Target, a bacterial aromatic-ring-hydroxylating dioxygenase subunit beta: MTQEALQQIDALQTRYIAALDSKDMAAWLDTFASDGSYVCIANENEESGLPLALMMDDCHERLEDRVTYVTKVWAGTFEDYQTRHFVQRIACTPKGGDLYETVSNFTVFYTDSAGNTGTLVCGRYVDQIVLGSGGAKLKSRRAVMDTNVAPRYIVYPI

Starting minibinder, 63 residues: MKFKKSDFDKFKKAIEEKAKEAEDKEELVKEVMEILEEAKKYPYGFHAISIAGTQIVQNYVKN

Folding the sequences together gives this model.
């Protein structure tokens, strides 16, 4: 495993969390490979092998619909929060060729319109990352939430 | 085909009825995944119902 590979992986992570914290859904989508996928799932279901998740974007078209869902579909019940992602890569395993599996711890804080700051969600990213000439891309991201309770204000991907 | 509130309510109600019938969480998840396949034919239906369905399953009490 080379330092160049780790630099690309860490740059991808930075692009991903910066996109979400700035609410830039086009930049978020761009972090995925053309065959990329995204899952946001409670740890209980992940550990039990149950497939039901809060978010299940299993193809590019579903990722595109996620972008449109967040940016164009208003819901009278969701509120605008400032989020702040903190991420620490804790494992990286080469899988052959340009493919890497990674695990990263994450914590996402929120600040609401009244100025209250709290924890939105904690968990881990379980990822497949492909390196390419244009940099690293997510082949898959599984955002595994430590809680079994869906966060009340979850609108954006984690 | 447009995804209307009446469509959302129908899917949500279907999931709630399955929760009343299911004997355990694994069975309920299976039934919800089938309903989600049908929701895919509506723009954004899948995304909205996956959140609602997860919330219903999280509140499931074994029958």
């Amino acid at each position: 495993m080379t330092q160049e590979a780790l630099q690309q992986i860490d740059a991808l992570q930075t692009r991903y969390i910066a996109a979400l914290d700035s609410k830039d859904m086009a930049a978020w989508l761009d972090t995925f490979a053309s065959d990329g996928s995204y899952v946001c799932i409670a740890n209980e279901n992940e550990e039990s092998g149950l497939p039901l998740a809060l978010m299940m974007d299993d193809c590019h078209e579903r990722l595109e619909d996620r972008v449109t869902y967040v940016t164009k579909v208003w819901a009278g019940t969701f509120e605008d929060y400032q989020t702040r992602h903190f991420v620490q890569r804790i494992a990286c395993t080469p899988k052959g060729g340009d493919l890497y599996e990674t695990v990263s711890n994450f914590t996402v804080f929120y600040t609401d319109s009244a100025g209250n700051t709290g924890t939105l969600v904690c968990g881990r990213y379980v990822d497949q990352i492909v390196l390419g000439s244009g940099g690293a891309k997510l082949k898959s991201r599984r955002a595994v939430m430590d809680t079994n309770v869906a966060p009340r204000y979850i609108v954006y991907p984690i | 085909m447009k995804f209307k509130k009446s469509d959302f309510d129908k899917f949500k109600k279907a999931i709630e009825e399955k929760a009343k019938e299911a004997e355990d969480k694994e069975e309920l998840v299976k039934e919800v995944m089938e309903i989600l396949e049908e929701a895919k034919k509506y723009p954004y239906g899948f995304h909205a119902i996956s959140i609602a369905g997860t919330q219903i399953v999280q509140n499931y009490v074994k029958n």

The binder's second and third helices lie against a largely hydrophobic loop and strand of the target, Leu50 to Met56. Target Glu44, Asn45 and Asn148 flank one end, and a target helix bearing Arg62, Asp65, Arg66 and Tyr69 flanks the other.

All structures and outcomes here are computational predictions, not measurements. Each design swaps binder residues in the baseline, the best design so far.

## Design 1

Problem: Does His47 to Arg improve predicted recognition of the target?

Solution: No, predicted recognition worsens greatly. His47 hydrogen-bonds to the backbone of target Arg62 and rests against target Asp65, Arg66 and Tyr69. The variant has no reliable placement, perhaps because a long cation sits uneasily among the target's arginines.

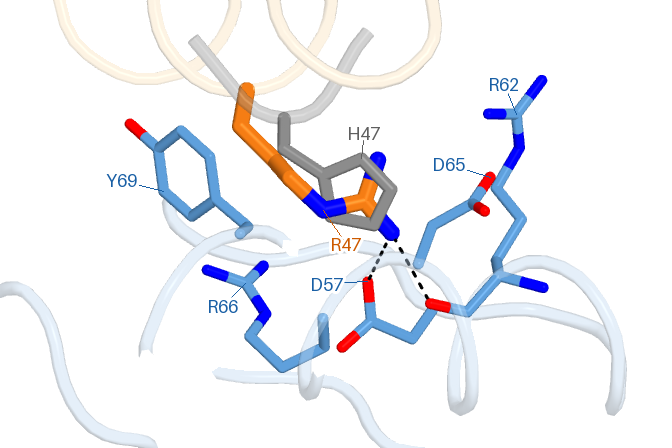
His47 (gray) to Arg (orange), with target Arg62, Arg66 and Tyr69 in blue. Each close-up shows one of several predicted models, with close polar atoms joined by dashes; the description keeps to bonds found in a majority of the models.

## Design 2

Problem: Does the variant with Lys25 to Ile, Tyr44 to Arg and Ala48 to Thr lose predicted affinity?

Solution: Yes, much predicted affinity is lost, and its position becomes uncertain. Isoleucine cannot keep Lys25's salt bridge to target Glu44, but the other swaps, near target Tyr69, may also contribute.

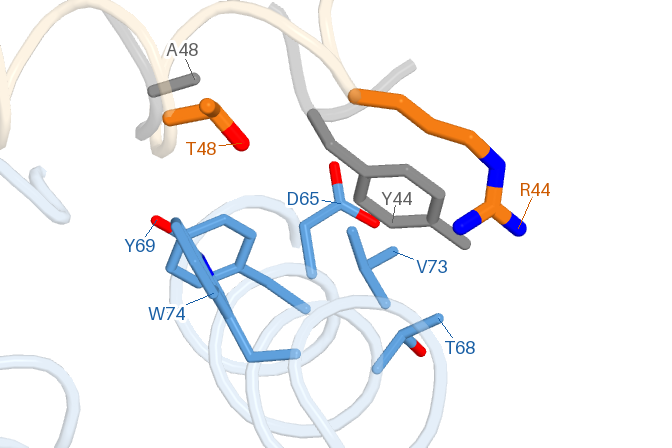
Tyr44 to Arg and Ala48 to Thr, near target Thr68, Tyr69 and Val73.

## Design 3

Problem: After Ser50 to Ile, is the binder predicted to attach better?

Solution: No, predicted attachment is about as before. A hydrogen bond to target Leu54's backbone gives way to packing against target Ala53 and Met56, plausibly an even trade. The baseline keeps Ser50.

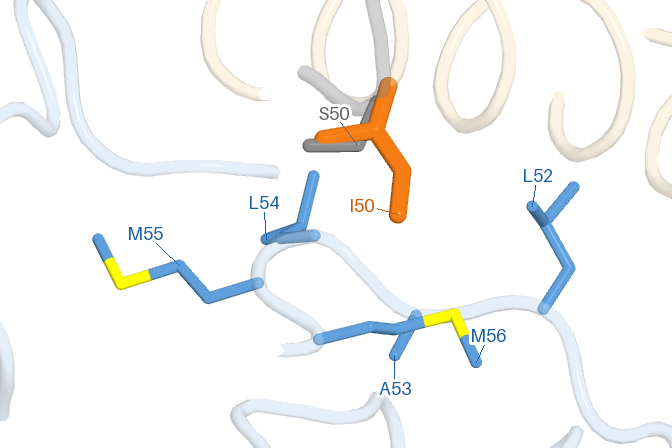
Ser50 to Ile, beside target Ala53, Leu54 and Met56.

## Design 4

Problem: How would Lys40 to Asp, Tyr44 to His and Ser50 to Ile change engagement with the target?

Solution: They weaken modelled engagement. Asp40 gains a salt bridge to target Arg62, His44 keeps the tyrosine's contacts, and Ile50 trades hydrogen bonding for packing. Binder Lys25 and Met33 lose contacts, possibly outweighing the new bridge.

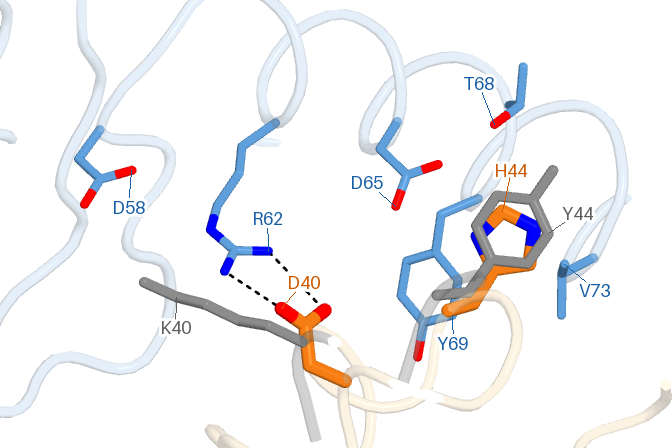
Tyr44 to His and Lys40 to Asp, near target Arg62 and Tyr69.

## Design 5

Problem: Does Ile51 to Phe confer improved recognition in the model?

Solution: Yes, predicted recognition improves. Isoleucine touches only target Leu54, while phenylalanine also reaches target Tyr153 and Ile154 and forms a backbone-to-backbone hydrogen bond with Leu54. The larger ring probably covers this hydrophobic patch more fully. This becomes the baseline.

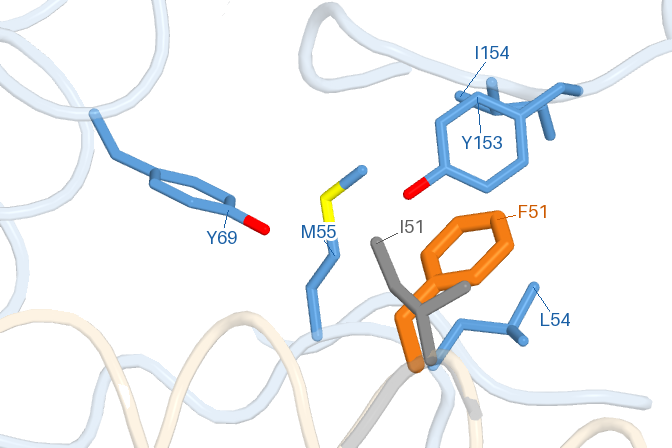
Ile51 to Phe, beside target Leu54, Tyr153 and Ile154.

## Design 6

Problem: Do Glu26 to Lys, Ser50 to Asn and Gln58 to Glu cost predicted affinity?

Solution: No, predicted affinity rises. Asn50 hydrogen-bonds to the target backbone at Ala53 and Met56, where serine reaches Ala53 and Leu54. Glu58 adds a hydrogen bond to target Asn148 despite nearing negatively charged target Glu44, and Lys26 still touches target Leu50. No swap earns sole credit, and all three enter the baseline.

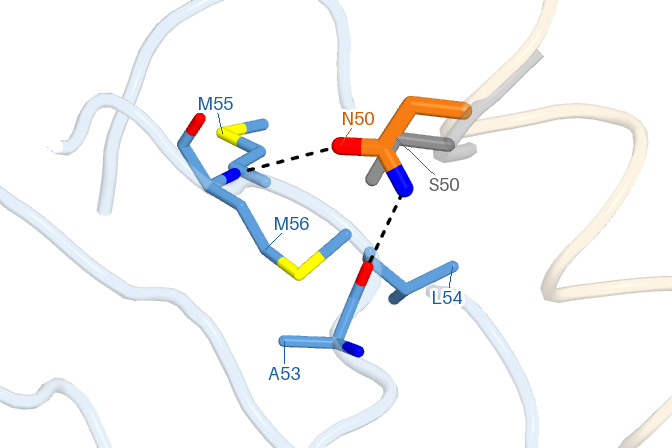
Ser50 to Asn, along target Ala53 to Met56.

## Design 7

Problem: After Lys25 to Asn, Met33 to Phe and His47 to Lys, is better attachment expected?

Solution: No, predicted attachment is far poorer. The swaps alter the partners of target Glu44, Leu52 and Arg66, respectively. With no dependable complex, their effects cannot be separated.

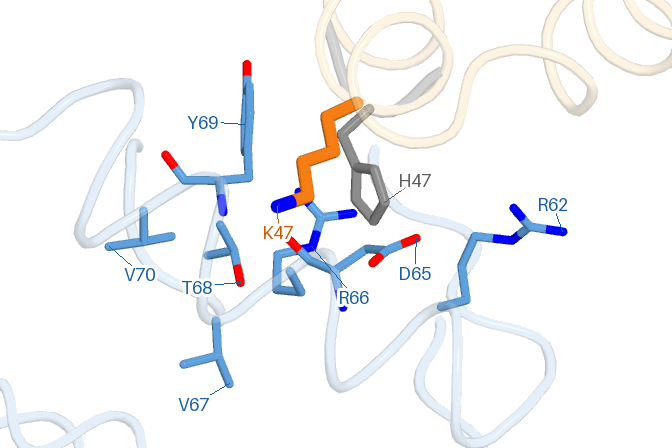
His47 to Lys, overlaid on the baseline pose near target Arg62, Arg66 and Tyr69.

## Design 8

Problem: How would Asn50 to Pro change the binder's engagement?

Solution: It weakens predicted engagement. Proline touches target Met56 but cannot donate asparagine's hydrogen bonds to the target backbone. It may also strain the binder's third helix.

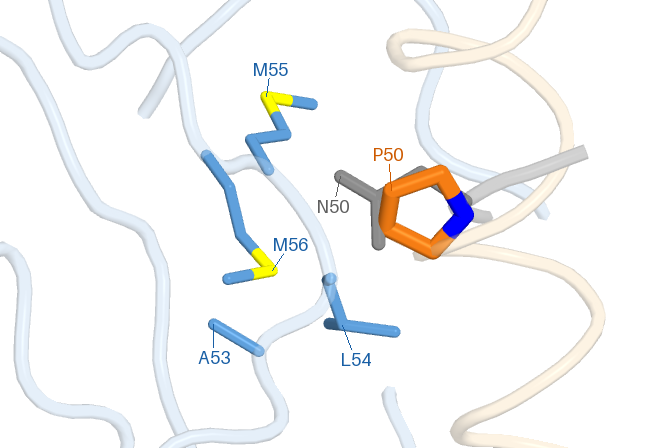
Asn50 to Pro, beside target Ala53 and Met56.

## Design 9

Problem: Do Leu36 to Glu, Lys40 to Leu and Asn50 to His improve computed recognition?

Solution: No, computed recognition worsens sharply, and no convincing arrangement emerges. Leu40 cannot form the baseline's salt bridge to target Asp58, and Glu36 would bring charge near hydrophobic target Leu52 and Met56. Either could matter, as could His50.

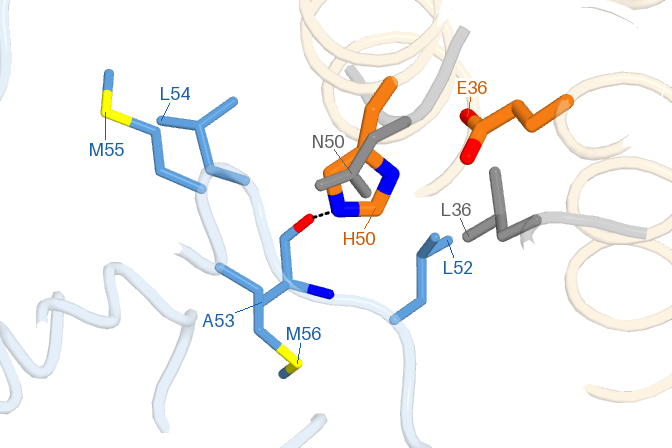
Asn50 to His and Leu36 to Glu, along target Leu52 to Met56.

## Design 10

Problem: Does the variant with Tyr44 to Gln, Asn50 to Phe and Glu58 to Tyr lose modelled affinity?

Solution: Yes, modelled affinity drops steeply, and the binder cannot be placed reliably. Bulky rings may disrupt the hydrogen bonding that Asn50 and Glu58 provide, though no swap is isolated.

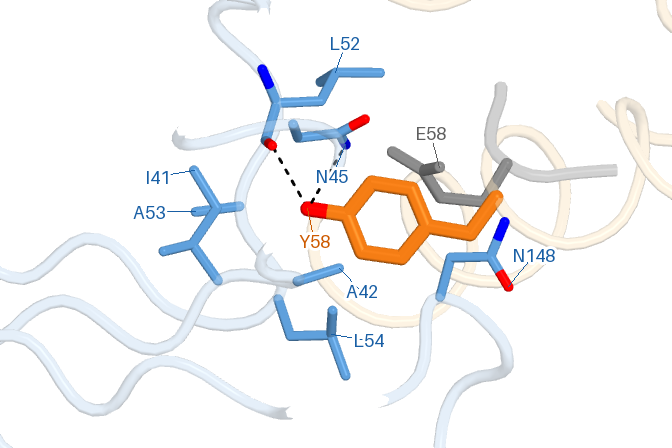
Glu58 to Tyr, near target Asn45 and Asn148.

## Design 11

Problem: After Tyr44 to Asn, does the modelled binder attach better?

Solution: No, it is predicted to attach about as before. Tyrosine lies against target Asp65, Thr68 and Val73, while asparagine makes no lasting contact, suggesting that this packing adds little. Tyr44 stays.

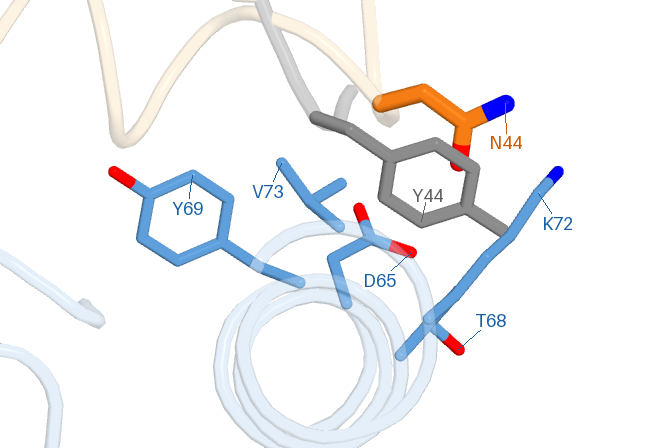
Tyr44 to Asn, near target Asp65, Thr68 and Val73.

## Design 12

Problem: How would Pro43 to Arg, Asn50 to Trp and Val57 to Phe change engagement?

Solution: They greatly weaken predicted engagement, leaving the binder's position unresolved. All three add bulk, so crowding, perhaps along target Leu52 to Met56, is a possible cause.

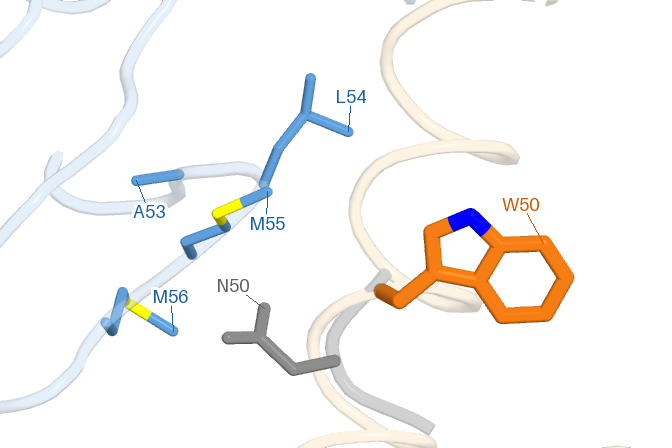
Asn50 to Trp, overlaid on the baseline pose beside target Ala53 to Met56.

## Design 13

Problem: Do Lys40 to Arg, His47 to Arg and Phe51 to Tyr improve predicted recognition?

Solution: No, predicted recognition worsens. Arg40 keeps the salt bridge to target Asp58, Arg47 forms one with target Asp57, and Tyr51 hydrogen-bonds to target Ile154's backbone. However, Arg47 nears positively charged target Arg66, and binder Asn50 loses its bond to target Met56, which may outweigh the gains.

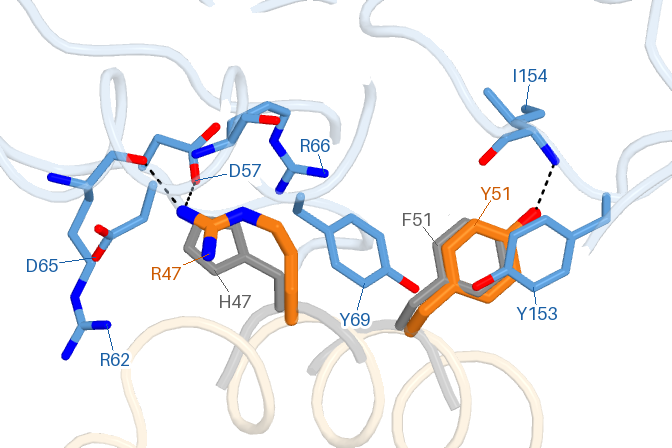
His47 to Arg and Phe51 to Tyr, near target Asp57, Arg66 and Ile154.

## Design 14

Problem: Does the Lys40 to Phe variant lose computed affinity?

Solution: Yes, computed affinity falls sharply. The ring still touches target Arg62, but the salt bridge to target Asp58 disappears, as do binder His47's hydrogen bonds. Lysine probably helps hold this polar network together.

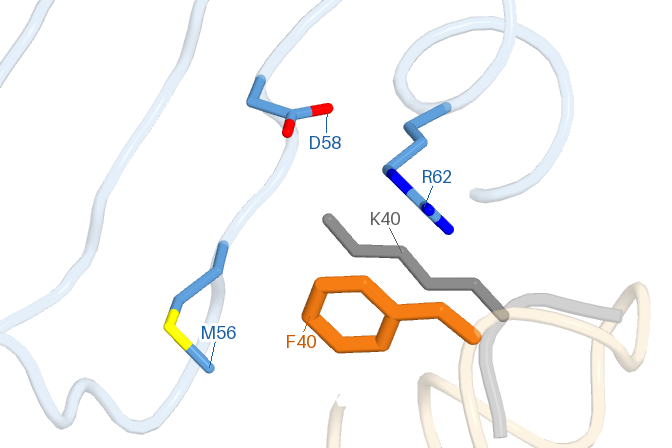
Lys40 to Phe, beside target Asp58 and Arg62.

## Design 15

Problem: After His47 to Gln, is the binder expected to attach better?

Solution: No, expected attachment is much the same. Glutamine loses histidine's hydrogen bonds yet still rests against target Arg66 and Tyr69. A moderately sized neutral side chain may suffice here. His47 stays.

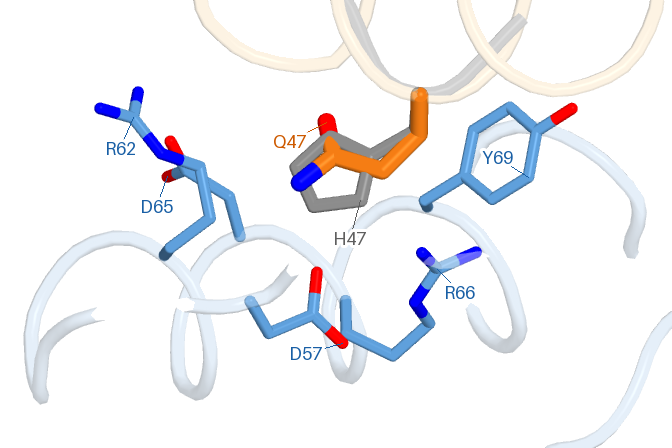
His47 to Gln, among target Asp57, Arg66 and Tyr69.

## Design 16

Problem: How would Thr54 to Lys change engagement with the target?

Solution: It greatly weakens modelled engagement. Lysine keeps the packing along target Leu52 to Leu54 but hydrogen-bonds to target Asn148 instead of target Ala53's backbone. Binder Glu58 also loses its bond to target Asn45. Compact threonine seems to fit better.

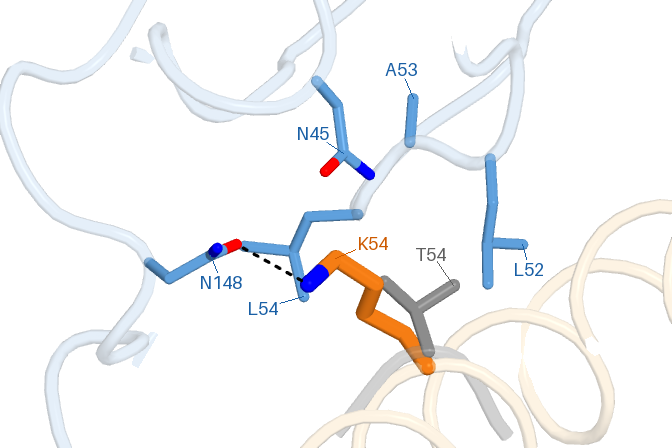
Thr54 to Lys, near target Asn45, Ala53 and Asn148.

## Design 17

Problem: Does Lys26 to Arg improve modelled recognition?

Solution: No; modelled recognition is essentially unaffected. Both side chains touch target Leu50, and arginine's added hydrogen bond to target Ser48's backbone apparently brings little. Lys26 stays.

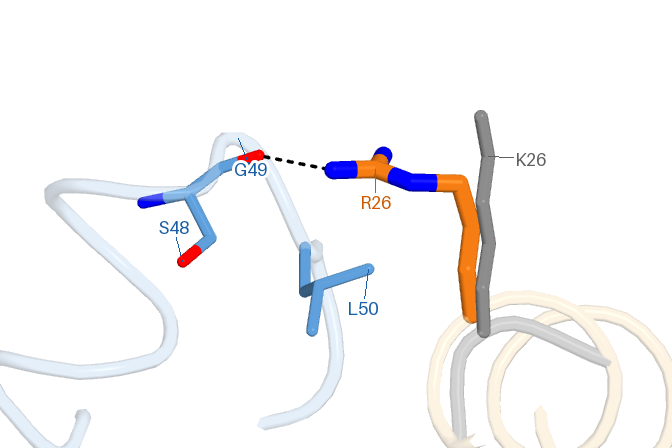
Lys26 to Arg, beside target Ser48 and Leu50.

## Design 18

Problem: Do Val29 to Ser, Lys40 to Gln and His47 to Asp cost predicted affinity?

Solution: Yes, the predicted loss is large, with no trustworthy complex. Serine offers target Leu50 to Leu52 less hydrophobic surface, glutamine cannot form a salt bridge, and aspartate may repel target Asp57 and Asp65. Any could contribute.

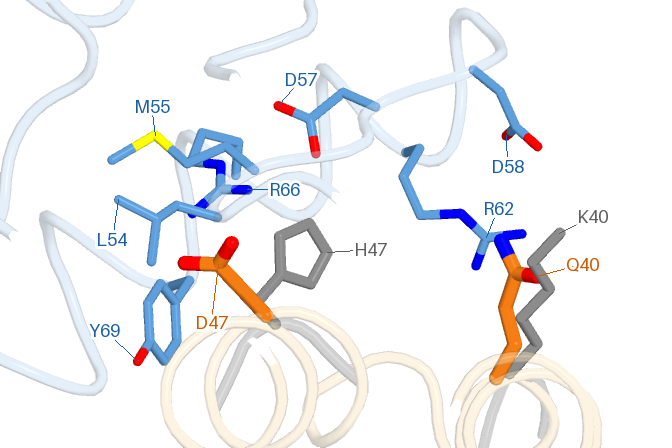
His47 to Asp and Lys40 to Gln, overlaid on the baseline pose near target Asp57, Asp58 and Arg62.

## Design 19

Problem: After Glu58 to Leu, is the binder predicted to attach better?

Solution: No, it is predicted to attach far less well. Leucine touches target Asn148 but cannot hydrogen-bond to it or to target Asn45. The binder shifts, and its distant Lys40 and His47 lose contacts, suggesting that a polar residue here steadies the whole helix.

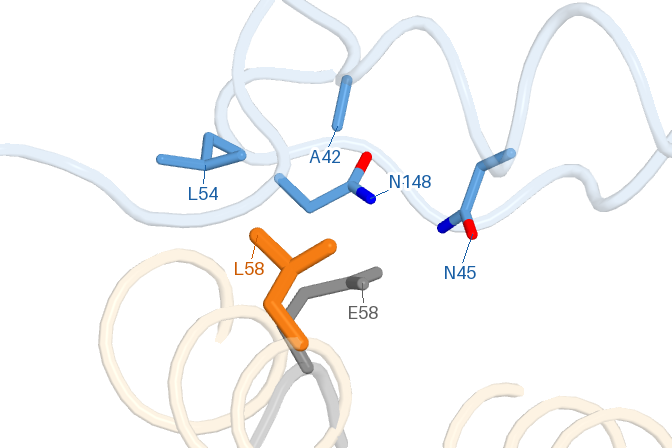
Glu58 to Leu, beside target Asn45 and Asn148.

## What this target wants

Design 6 is the best overall, predicted to bind far better than the start. It carries Glu26 to Lys, Ser50 to Asn, Ile51 to Phe and Gln58 to Glu.

Final sequence: MKFKKSDFDKFKKAIEEKAKEAEDKKELVKEVMEILEEAKKYPYGFHAINFAGTQIVENYVKN

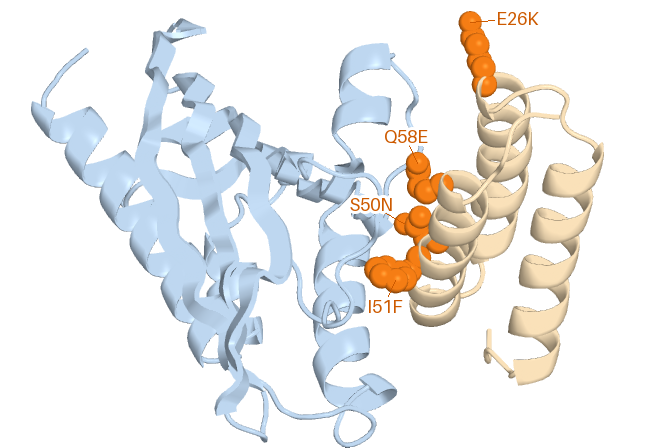
The final complex, with the target pale blue, the binder pale orange and the swapped side chains as orange spheres.

Along the binder's third helix, the predictions favor Phe51 against target Leu54 and Ile154, compact polar Asn50 and Thr54 bonding to the target backbone, and a hydrogen-bonding residue such as Glu58 beside target Asn45 and Asn148. On the second helix they favor Lys40 opposite target Asp58. Binder Lys25 pairs with target Glu44, and hydrophobic binder Val29 and Met33 cover the target loop, though none of these three is swapped alone.

The predictions tolerate Arg26, Asn44 or Gln47 in the binder. They disfavor a hydrophobic replacement at binder position 40 or 58, proline at 50, and a long cation at 47 or 54. Designs with an aromatic ring at 50 also fare poorly, although each carries other swaps.